# Side-chain changes in a minibinder against a clostridial gamma-glutamyl cyclotransferase

The site on this target, an AIG2-like gamma-glutamyl cyclotransferase from Clostridia, mixes charged side chains with aromatic and aliphatic ones. The chemical problem is to cover nonpolar surface without stranding polar groups away from water or a partner. All structures and binding outcomes here are computed predictions, not measurements.

Target sequence: MKNLYLAYGSNMNLKQMSKRCPTAKLMGPAILRNWKLVFKGKDKGAFATIEPAENSEVPAVLWEIGPFDEDALDKYEDYPHLYRKEIVEAIYEGKPIRAMVYIMNPGNDIGRPSKRYYNIIKQGYEDVGFDTELLEQMLKNQYNFIC

Starting 94-residue binder: GLGLDDLTPVEQEANLYAVNNAILDAFEAIRPDYRAAREAGDEARMDELDAALEADAERFIDARPLSDAQREQGRNLVLSLIEDLRNGNDEPVR

Co-folded model of the target and the binder:
């Protein structure tokens, strides 16, 4: 059975996703409304997650995935320990859709991503036509909260 | 069945995943030796490891019925992994 999956991190990167999920089908760019992007974990090793935030948006990529794809993603995301699954609303081609996302479980503090991890996400923005300045700004906004 | 046309869509996907996973396992198996060779500037050793990974991948691709597109997908994966190894971009990410 095929399901919809929204990626807002490294799985926006088409080369990266093709390695992890060779049968996943790219649907296209989507927007997560009323979420903000943050990086959590050890400094210079933090990973992307999203948190509720009114009037904020997170660029994402919509994928159609099968059970083999989801099994592979669960391993990469260390589900259910590091990340949990939620069904959320996003805007795809101007219409609301519901899709699964991975969201990091509580317990980690804001930290910086590694440069390599960040650049993989940045390439993902370029791959699907998002302005990479959006990613830069979201990372800068996070810095204002690091003591 | 005997050929690609005899397989269900699920069986076709399972074959692609089996080959993809075998290639990724072979990549992980050589990664420490490759990193050591790269850090030492040992081009001959890196060439040997490239060839070994490519040979393993061809064996995996040939072991199962795959479409021509799926076979090319497996070969492209190997080339991408070798590029990552050469450039030091081989650490796992989420």

Each design is made from, and compared with, the template, meaning the best design so far. Mutations are always in the binder.

## 1. p.Tyr17Leu

Binder Tyr17, in helix 1, packs against target Pro22, Thr23, Phe68, Asp69 and Ala72 and hydrogen-bonds to Asp69. The p.Tyr17Leu variant is predicted to lose much of its affinity, and the template stands. The variant has no reliable bound pose, so its contacts cannot be read. Leucine lacks both the ring and the hydroxyl, and either loss could matter.

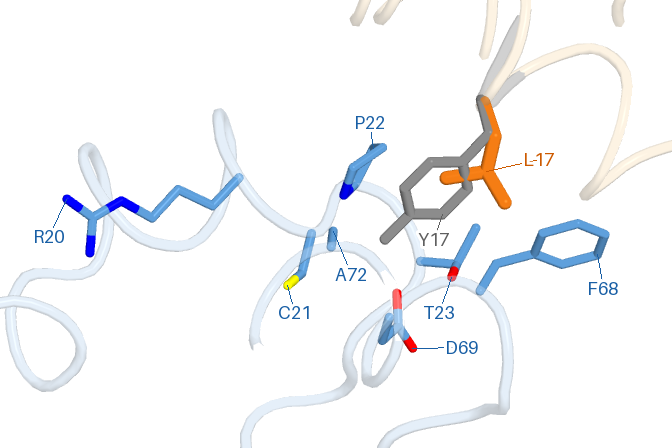
p.Tyr17Leu laid onto the template's pose near target Pro22, Phe68 and Asp69, with the old side chain gray, the new one orange and target residues blue. Only one of the repeated predictions is pictured each time, with dashes for its possible hydrogen bonds; the discussion ignores those that don't recur across predictions.

## 2. p.Gln70Tyr and p.Gln73His

In binder helix 3, Gln70 makes no steady target contact, while Gln73 rests on target Pro22. When both mutations are applied, modeled binding strengthens, and this design becomes the template. Tyr70 grazes target Thr23, and His73 stays on Pro22. A flat imidazole may suit the proline ring, but neither mutation is tested alone, so neither can take the credit.

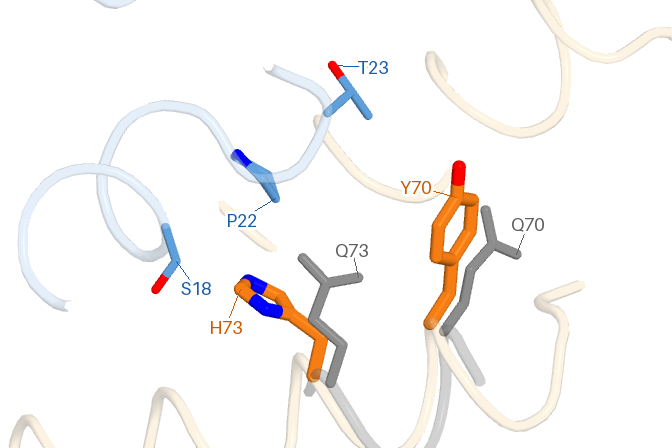
p.Gln70Tyr and p.Gln73His with target Ser18, Pro22 and Thr23.

## 3. p.Glu13Leu

Binder Glu13, in helix 1, forms a salt bridge with target Lys2 and packs on Thr23 and Phe68. The p.Glu13Leu change hurts predicted binding and is not retained. Leucine keeps the packing, and binder Tyr17 gains hydrogen bonds to target Thr23, but the salt bridge disappears. The carboxylate is probably worth more here than added hydrophobicity.

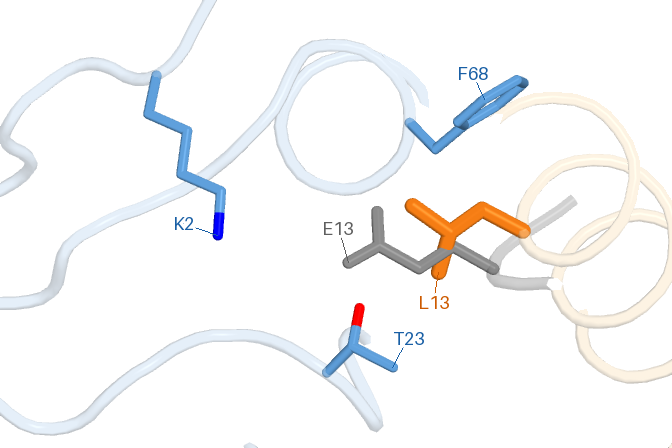
p.Glu13Leu with target Lys2, Thr23 and Phe68.

## 4. p.Leu16Phe

Binder Leu16, in helix 1, lies against target Pro22. With phenylalanine in its place, the computed hold on the target is far looser, and the template stands. Phe16 touches both Pro22 and Thr23. However, binder Tyr17 loses target Cys21, and binder Asn20 loses its packing on target Pro22 and its hydrogen bond to the Lys19 backbone. The larger ring seems to unsettle its neighbors.

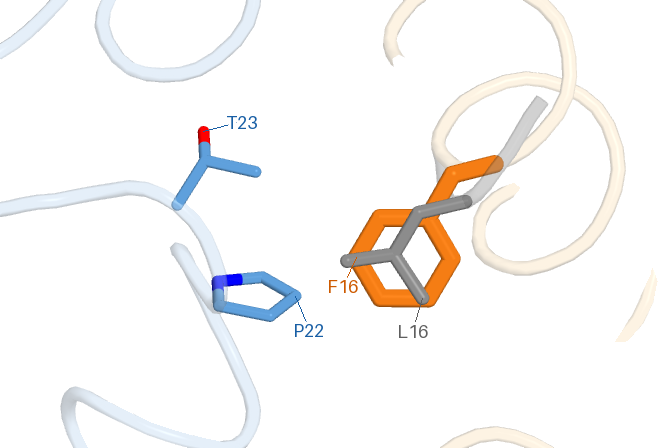
p.Leu16Phe with target Pro22 and Thr23.

## 5. p.Leu16Lys

The same binder leucine on target Pro22 now becomes lysine. The calculations indicate that this strongly disfavors complex formation, so Leu16 stays. Lys16 contacts target Thr23 instead, while binder Tyr70 picks up Pro22. A flexible, charged chain is probably a poor replacement for leucine's compact nonpolar contact with the proline.

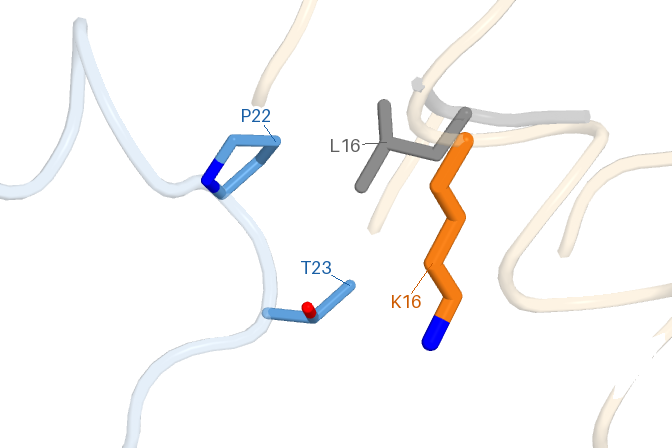
p.Leu16Lys with target Pro22 and Thr23.

## 6. p.Val10Glu

Binder Val10, in helix 1, only brushes target Phe68. Modeled as glutamate, it appears to leave binding essentially unaffected, and the template is kept. Glu10 makes the same marginal contact. The position probably lies at the rim, where a charge can remain in water.

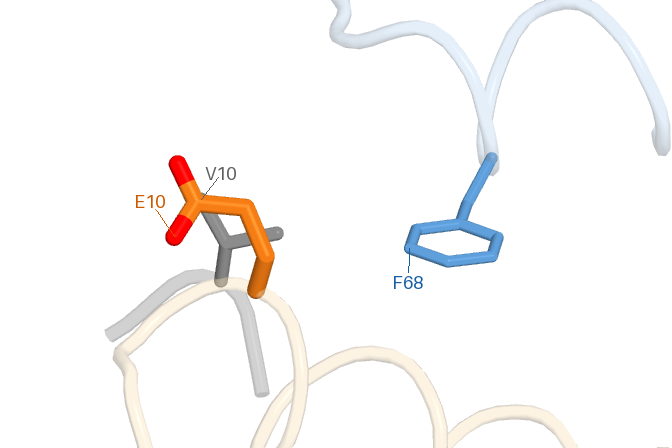
p.Val10Glu with target Phe68.

## 7. p.Asn89Lys

Binder Asn89, in the C-terminal loop, packs on target Arg116 and hydrogen-bonds to it through the binder backbone. The p.Asn89Lys variant is expected to keep about the template's affinity and is not adopted. Lys89 preserves both interactions, although binder Tyr17 loses packing on target Cys21, Thr23 and Asp69. A backbone bond needs no particular side chain, which may explain the tolerance.

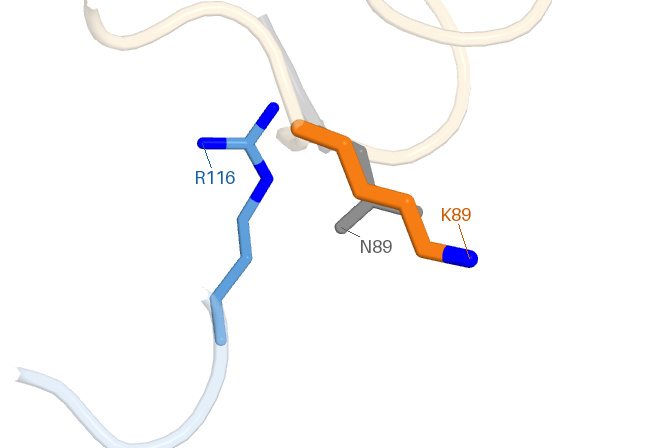
p.Asn89Lys with target Arg116.

## 8. p.Leu16Gln

Binder Leu16, which covers target Pro22, is exchanged for a neutral amide. With p.Leu16Gln applied, binding should weaken according to the model, and the template stands. Like lysine, glutamine leaves Pro22 for Thr23. The predicted loss is smaller than with lysine, but it suggests that even an uncharged polar group suits this spot poorly.

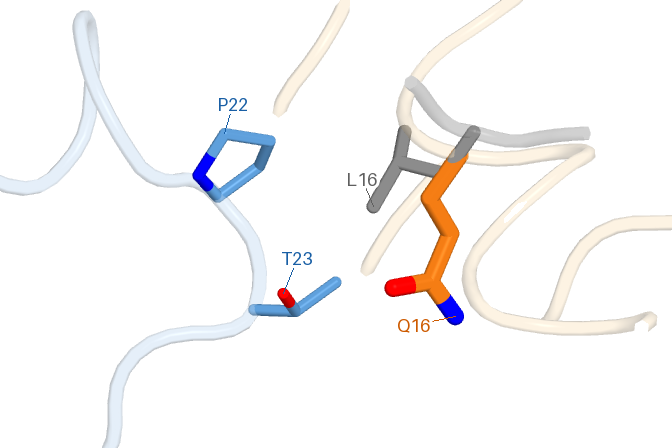
p.Leu16Gln with target Pro22 and Thr23.

## 9. p.Arg94His

The binder's terminal Arg94 packs on target Phe47 and Leu82 and hydrogen-bonds to the Tyr76 backbone, while its own backbone bonds to target Ser10 and Tyr117. The p.Arg94His change helps predicted binding and gives the new template.

His94 keeps these interactions except the Tyr117 bond, adds packing on target Glu77 and Tyr83, and hydrogen-bonds to Glu77. Elsewhere, binder His73 gains target Lys19, while binder Tyr17 loses packing on target Cys21, Thr23 and Asp69. A compact ring with polar nitrogens plausibly fits this mixed aromatic and acidic pocket better than a long arginine.

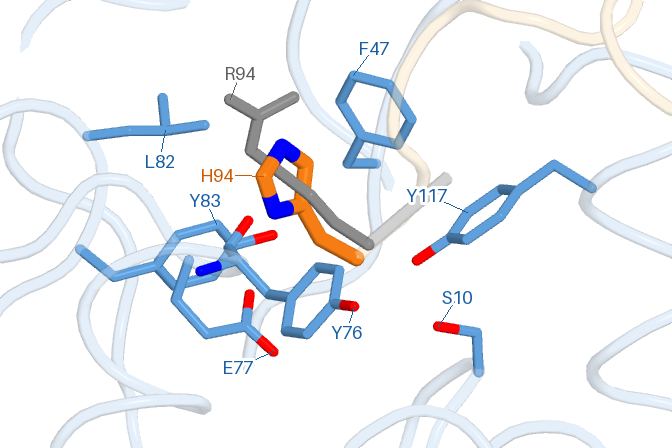
p.Arg94His with target Ser10, Phe47, Tyr76, Glu77, Leu82, Tyr83 and Tyr117.

## 10. p.Pro92Trp

Binder Pro92, in the C-terminal loop, makes only glancing contact with target Phe47. With tryptophan here, the computed hold is neither tighter nor looser, so proline stays. Trp92 packs on target Tyr76, but binder His94 loses one backbone hydrogen bond to target Ser10. Gain and loss may cancel.

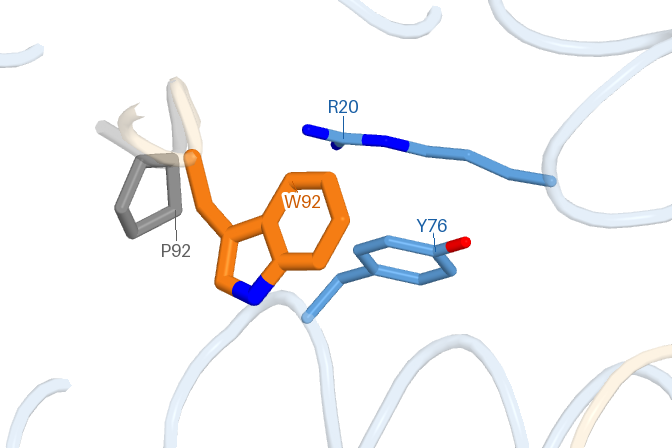
p.Pro92Trp with target Arg20 and Tyr76.

## 11. p.Leu24Phe and p.Tyr70Val

Binder Leu24, in helix 1, grazes target Tyr76, and binder Tyr70, in helix 3, grazes target Thr23. The calculations find the pair roughly neutral toward complex formation, and neither is carried forward.

Phe24 packs on target Lys19, Arg20 and Tyr76, whereas Val70 has no steady contact. Binder His73 loses target Lys19, and binder Tyr17 regains target Cys21. Binder Glu13 gains a hydrogen bond to target Thr23 but approaches the like charge of Asp69. These shifts may offset one another, and the two mutations' effects cannot be separated.

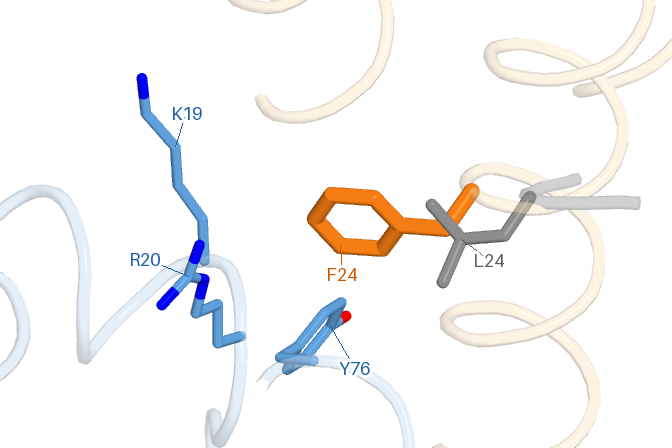
p.Leu24Phe with target Lys19, Arg20 and Tyr76.

## 12. p.Tyr17Leu and p.Asp84Tyr

Binder Tyr17 now packs on target Pro22, Phe68 and Ala72 and bonds to Asp69, while binder Asp84, in helix 3, has no steady contact in this model. Modeled together, the mutations appear to impair binding severely, and the template stands. Again no trustworthy pose emerges. Since p.Tyr17Leu alone behaves this way in design 1, it probably suffices as an explanation, leaving the effect of Tyr84 unknown.

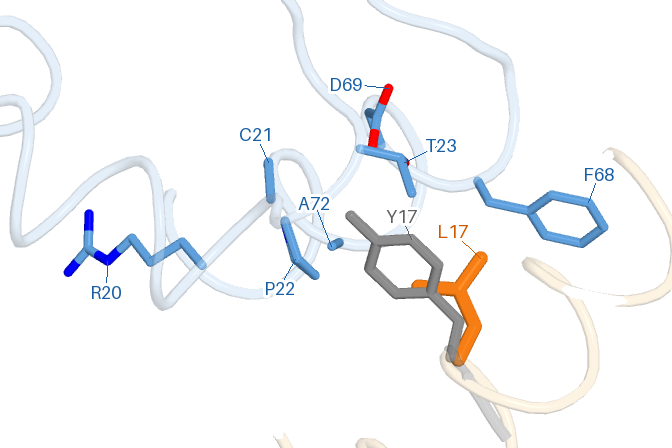
p.Tyr17Leu laid onto the template's pose near target Pro22, Phe68, Asp69 and Ala72.

## 13. p.Asn20His

Binder Asn20, in helix 1, only skims target Pro22 in the current template. The p.Asn20His variant is predicted to gain affinity and becomes the template. His20 packs on both Arg20 and Pro22 of the target. The imidazole probably offers a broader packing face than the amide while staying polar enough for a partly exposed site.

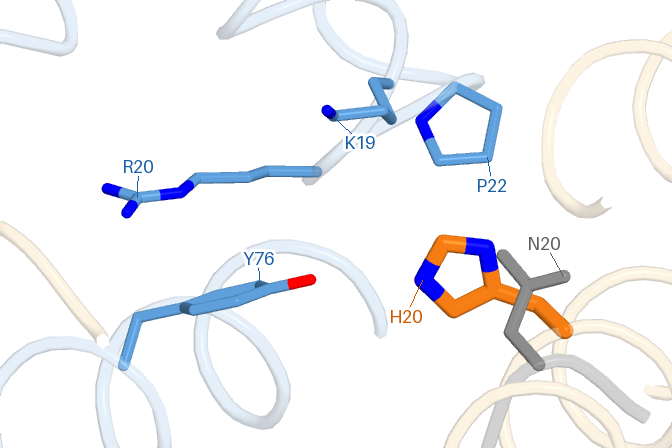
p.Asn20His with target Lys19, Arg20, Pro22 and Tyr76.

## 14. p.Tyr17Met

Binder Tyr17 lies against target Pro22 and Phe68 and hydrogen-bonds to Asp69. When methionine replaces it, modeled binding weakens sharply, so tyrosine stays. Met17 still reaches Pro22 and Phe68, but the Asp69 bond is gone, and binder Glu13 loses target Phe68. Together with the leucine results, this suggests that nonpolar contact alone cannot replace the rigid ring and its hydroxyl.

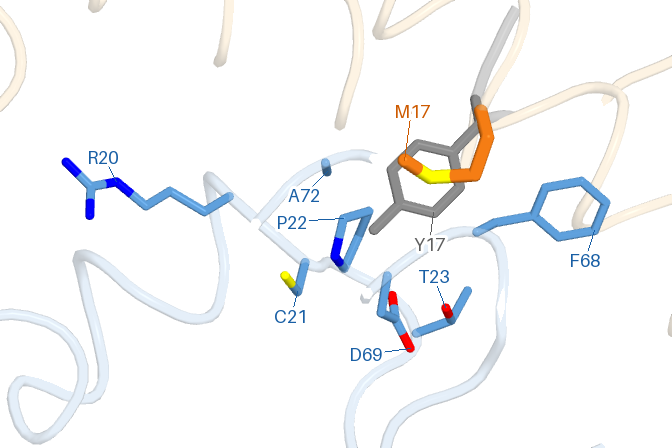
p.Tyr17Met with target Pro22, Phe68 and Asp69.

## 15. p.Leu16Tyr and p.Pro92Asp

Binder Leu16 packs on target Pro22, and binder Pro92 brushes target Phe47. The combined change greatly hurts predicted binding and is set aside.

Both new residues keep those contacts. Binder Tyr17 gains a hydrogen bond to target Thr23, and binder His20 bonds to and packs on target Tyr76. Yet target Lys19 loses its packing with binder His73 and Leu77 and the salt bridge that binder Asp84 makes in this template. Release of helix 3 from that lysine may explain the loss, though this design alone cannot say which mutation is responsible.

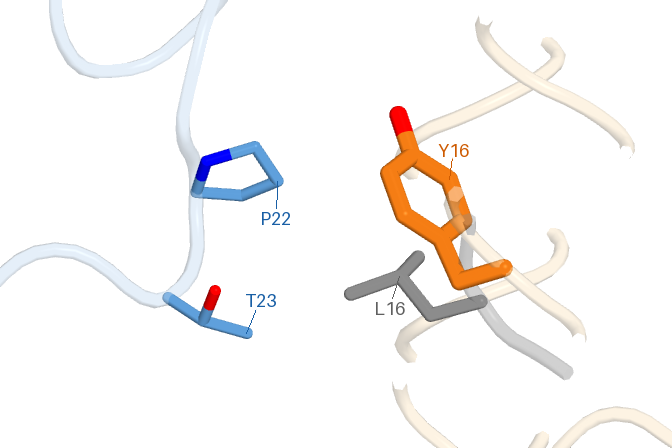
p.Leu16Tyr with target Pro22 and Thr23.

## 16. p.Leu24Phe

Binder Leu24, in light contact with target Tyr76, is now mutated alone. The computed hold is looser, and the template is kept. Phe24 packs on Tyr76 without the Lys19 and Arg20 contacts of design 11, and binder Val93 trades target Phe47 for Ile120. The contacts do not clearly explain the loss. Design 11 differs at binder positions 20 and 70, so the ring's effect may depend on its surroundings.

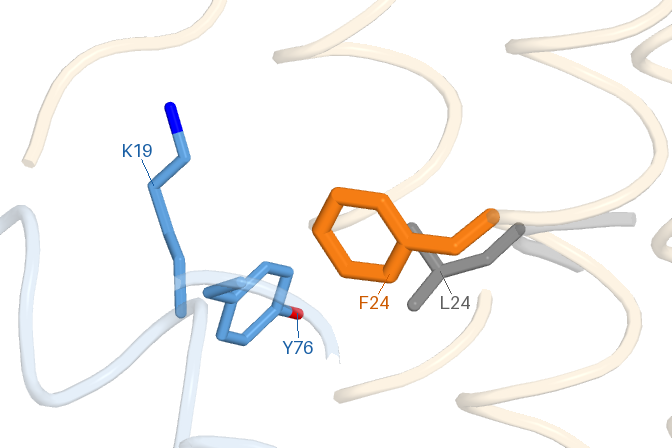
p.Leu24Phe with target Lys19 and Tyr76.

## 17. p.Val93Ile

Binder Val93, in the C-terminal loop, packs on target Phe47 and Tyr117, and its backbone hydrogen-bonds to target Arg20. The calculations indicate that isoleucine is about neutral toward complex formation, so valine stays. Ile93 keeps these contacts, and binder His94 gains a backbone bond to target Tyr117. Either branched side chain seems adequate.

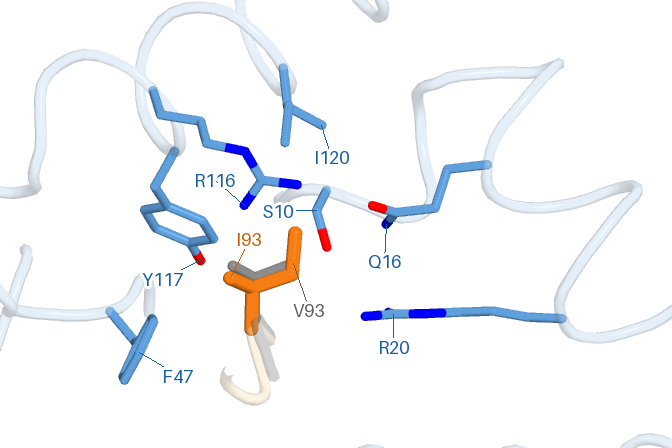
p.Val93Ile with target Arg20, Phe47, Tyr117 and Ile120.

## 18. p.Leu16Tyr

Binder Leu16, on target Pro22, becomes tyrosine with no accompanying mutation. In the model this severely impairs binding, and the template stands.

Tyr16 keeps Pro22, and binder Tyr17 and His20 gain hydrogen bonds to target Thr23 and Tyr76, respectively. Binder His73, Leu77 and Asp84 again lose target Lys19, so this mutation suffices to reproduce the loss in design 15. As with phenylalanine, extra bulk seems to disturb contacts elsewhere.

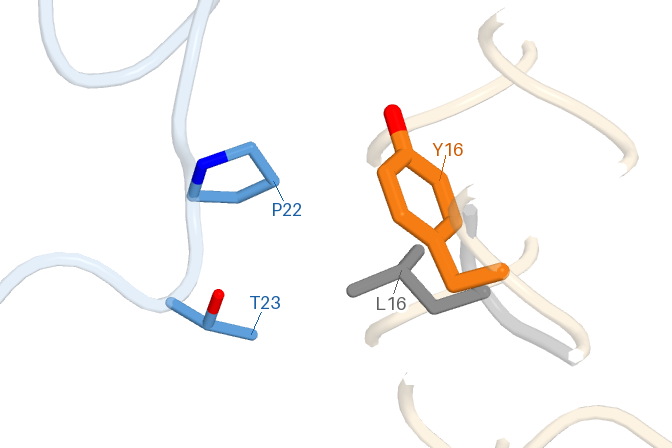
p.Leu16Tyr with target Pro22 and Thr23.

## What the predictions favor at this site

The best design is design 13, which carries p.Asn20His, p.Gln70Tyr, p.Gln73His and p.Arg94His. It is predicted to bind far better than the starting binder, with a confidently modeled interface.

Final sequence: GLGLDDLTPVEQEANLYAVHNAILDAFEAIRPDYRAAREAGDEARMDELDAALEADAERFIDARPLSDAYREHGRNLVLSLIEDLRNGNDEPVH

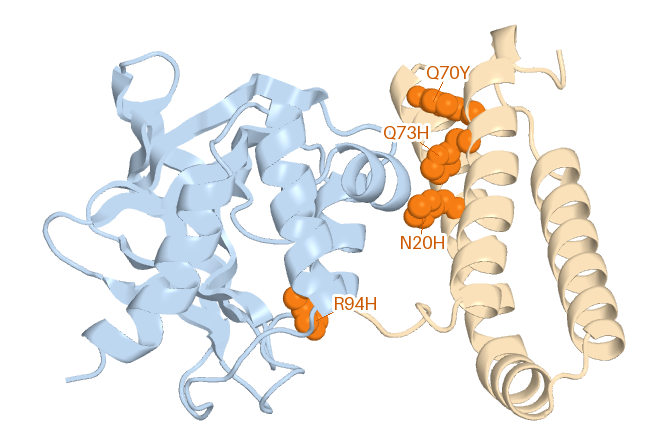
The final complex, with the target pale blue, the binder pale orange and side chains that differ from the start as orange spheres.

In binder helix 1, the predictions favor a compact nonpolar Leu16 on target Pro22, and Tyr17 spanning target Pro22 and Phe68 while bonding to Asp69. Histidine is preferred to asparagine at binder position 20, against target Arg20 and Pro22. Glutamate is preferred to leucine at position 13, although its salt bridge to target Lys2 is absent from the final model.

Helix 3 surrounds target Lys19 with packing from His73 and Leu77, a hydrogen bond from Ser80 and a salt bridge from Asp84. His73 is supported only jointly with Tyr70, and the other three are never varied alone.

The binder's tail makes backbone bonds to target Ser10, Arg20 and Arg116. It suits a branched aliphatic residue at 93, against target Phe47 and Tyr117, and a histidine at 94 that can both pack and bond to target Glu77. Binder positions 10, 89 and 92 tolerate the single mutations tried there, without predicted gain.

The predictions argue against aromatic, charged or polar replacements for binder Leu16, nonaromatic replacements for Tyr17, phenylalanine at 24 alongside His20, and added bulk that wins a local contact while pulling helix 3 off target Lys19.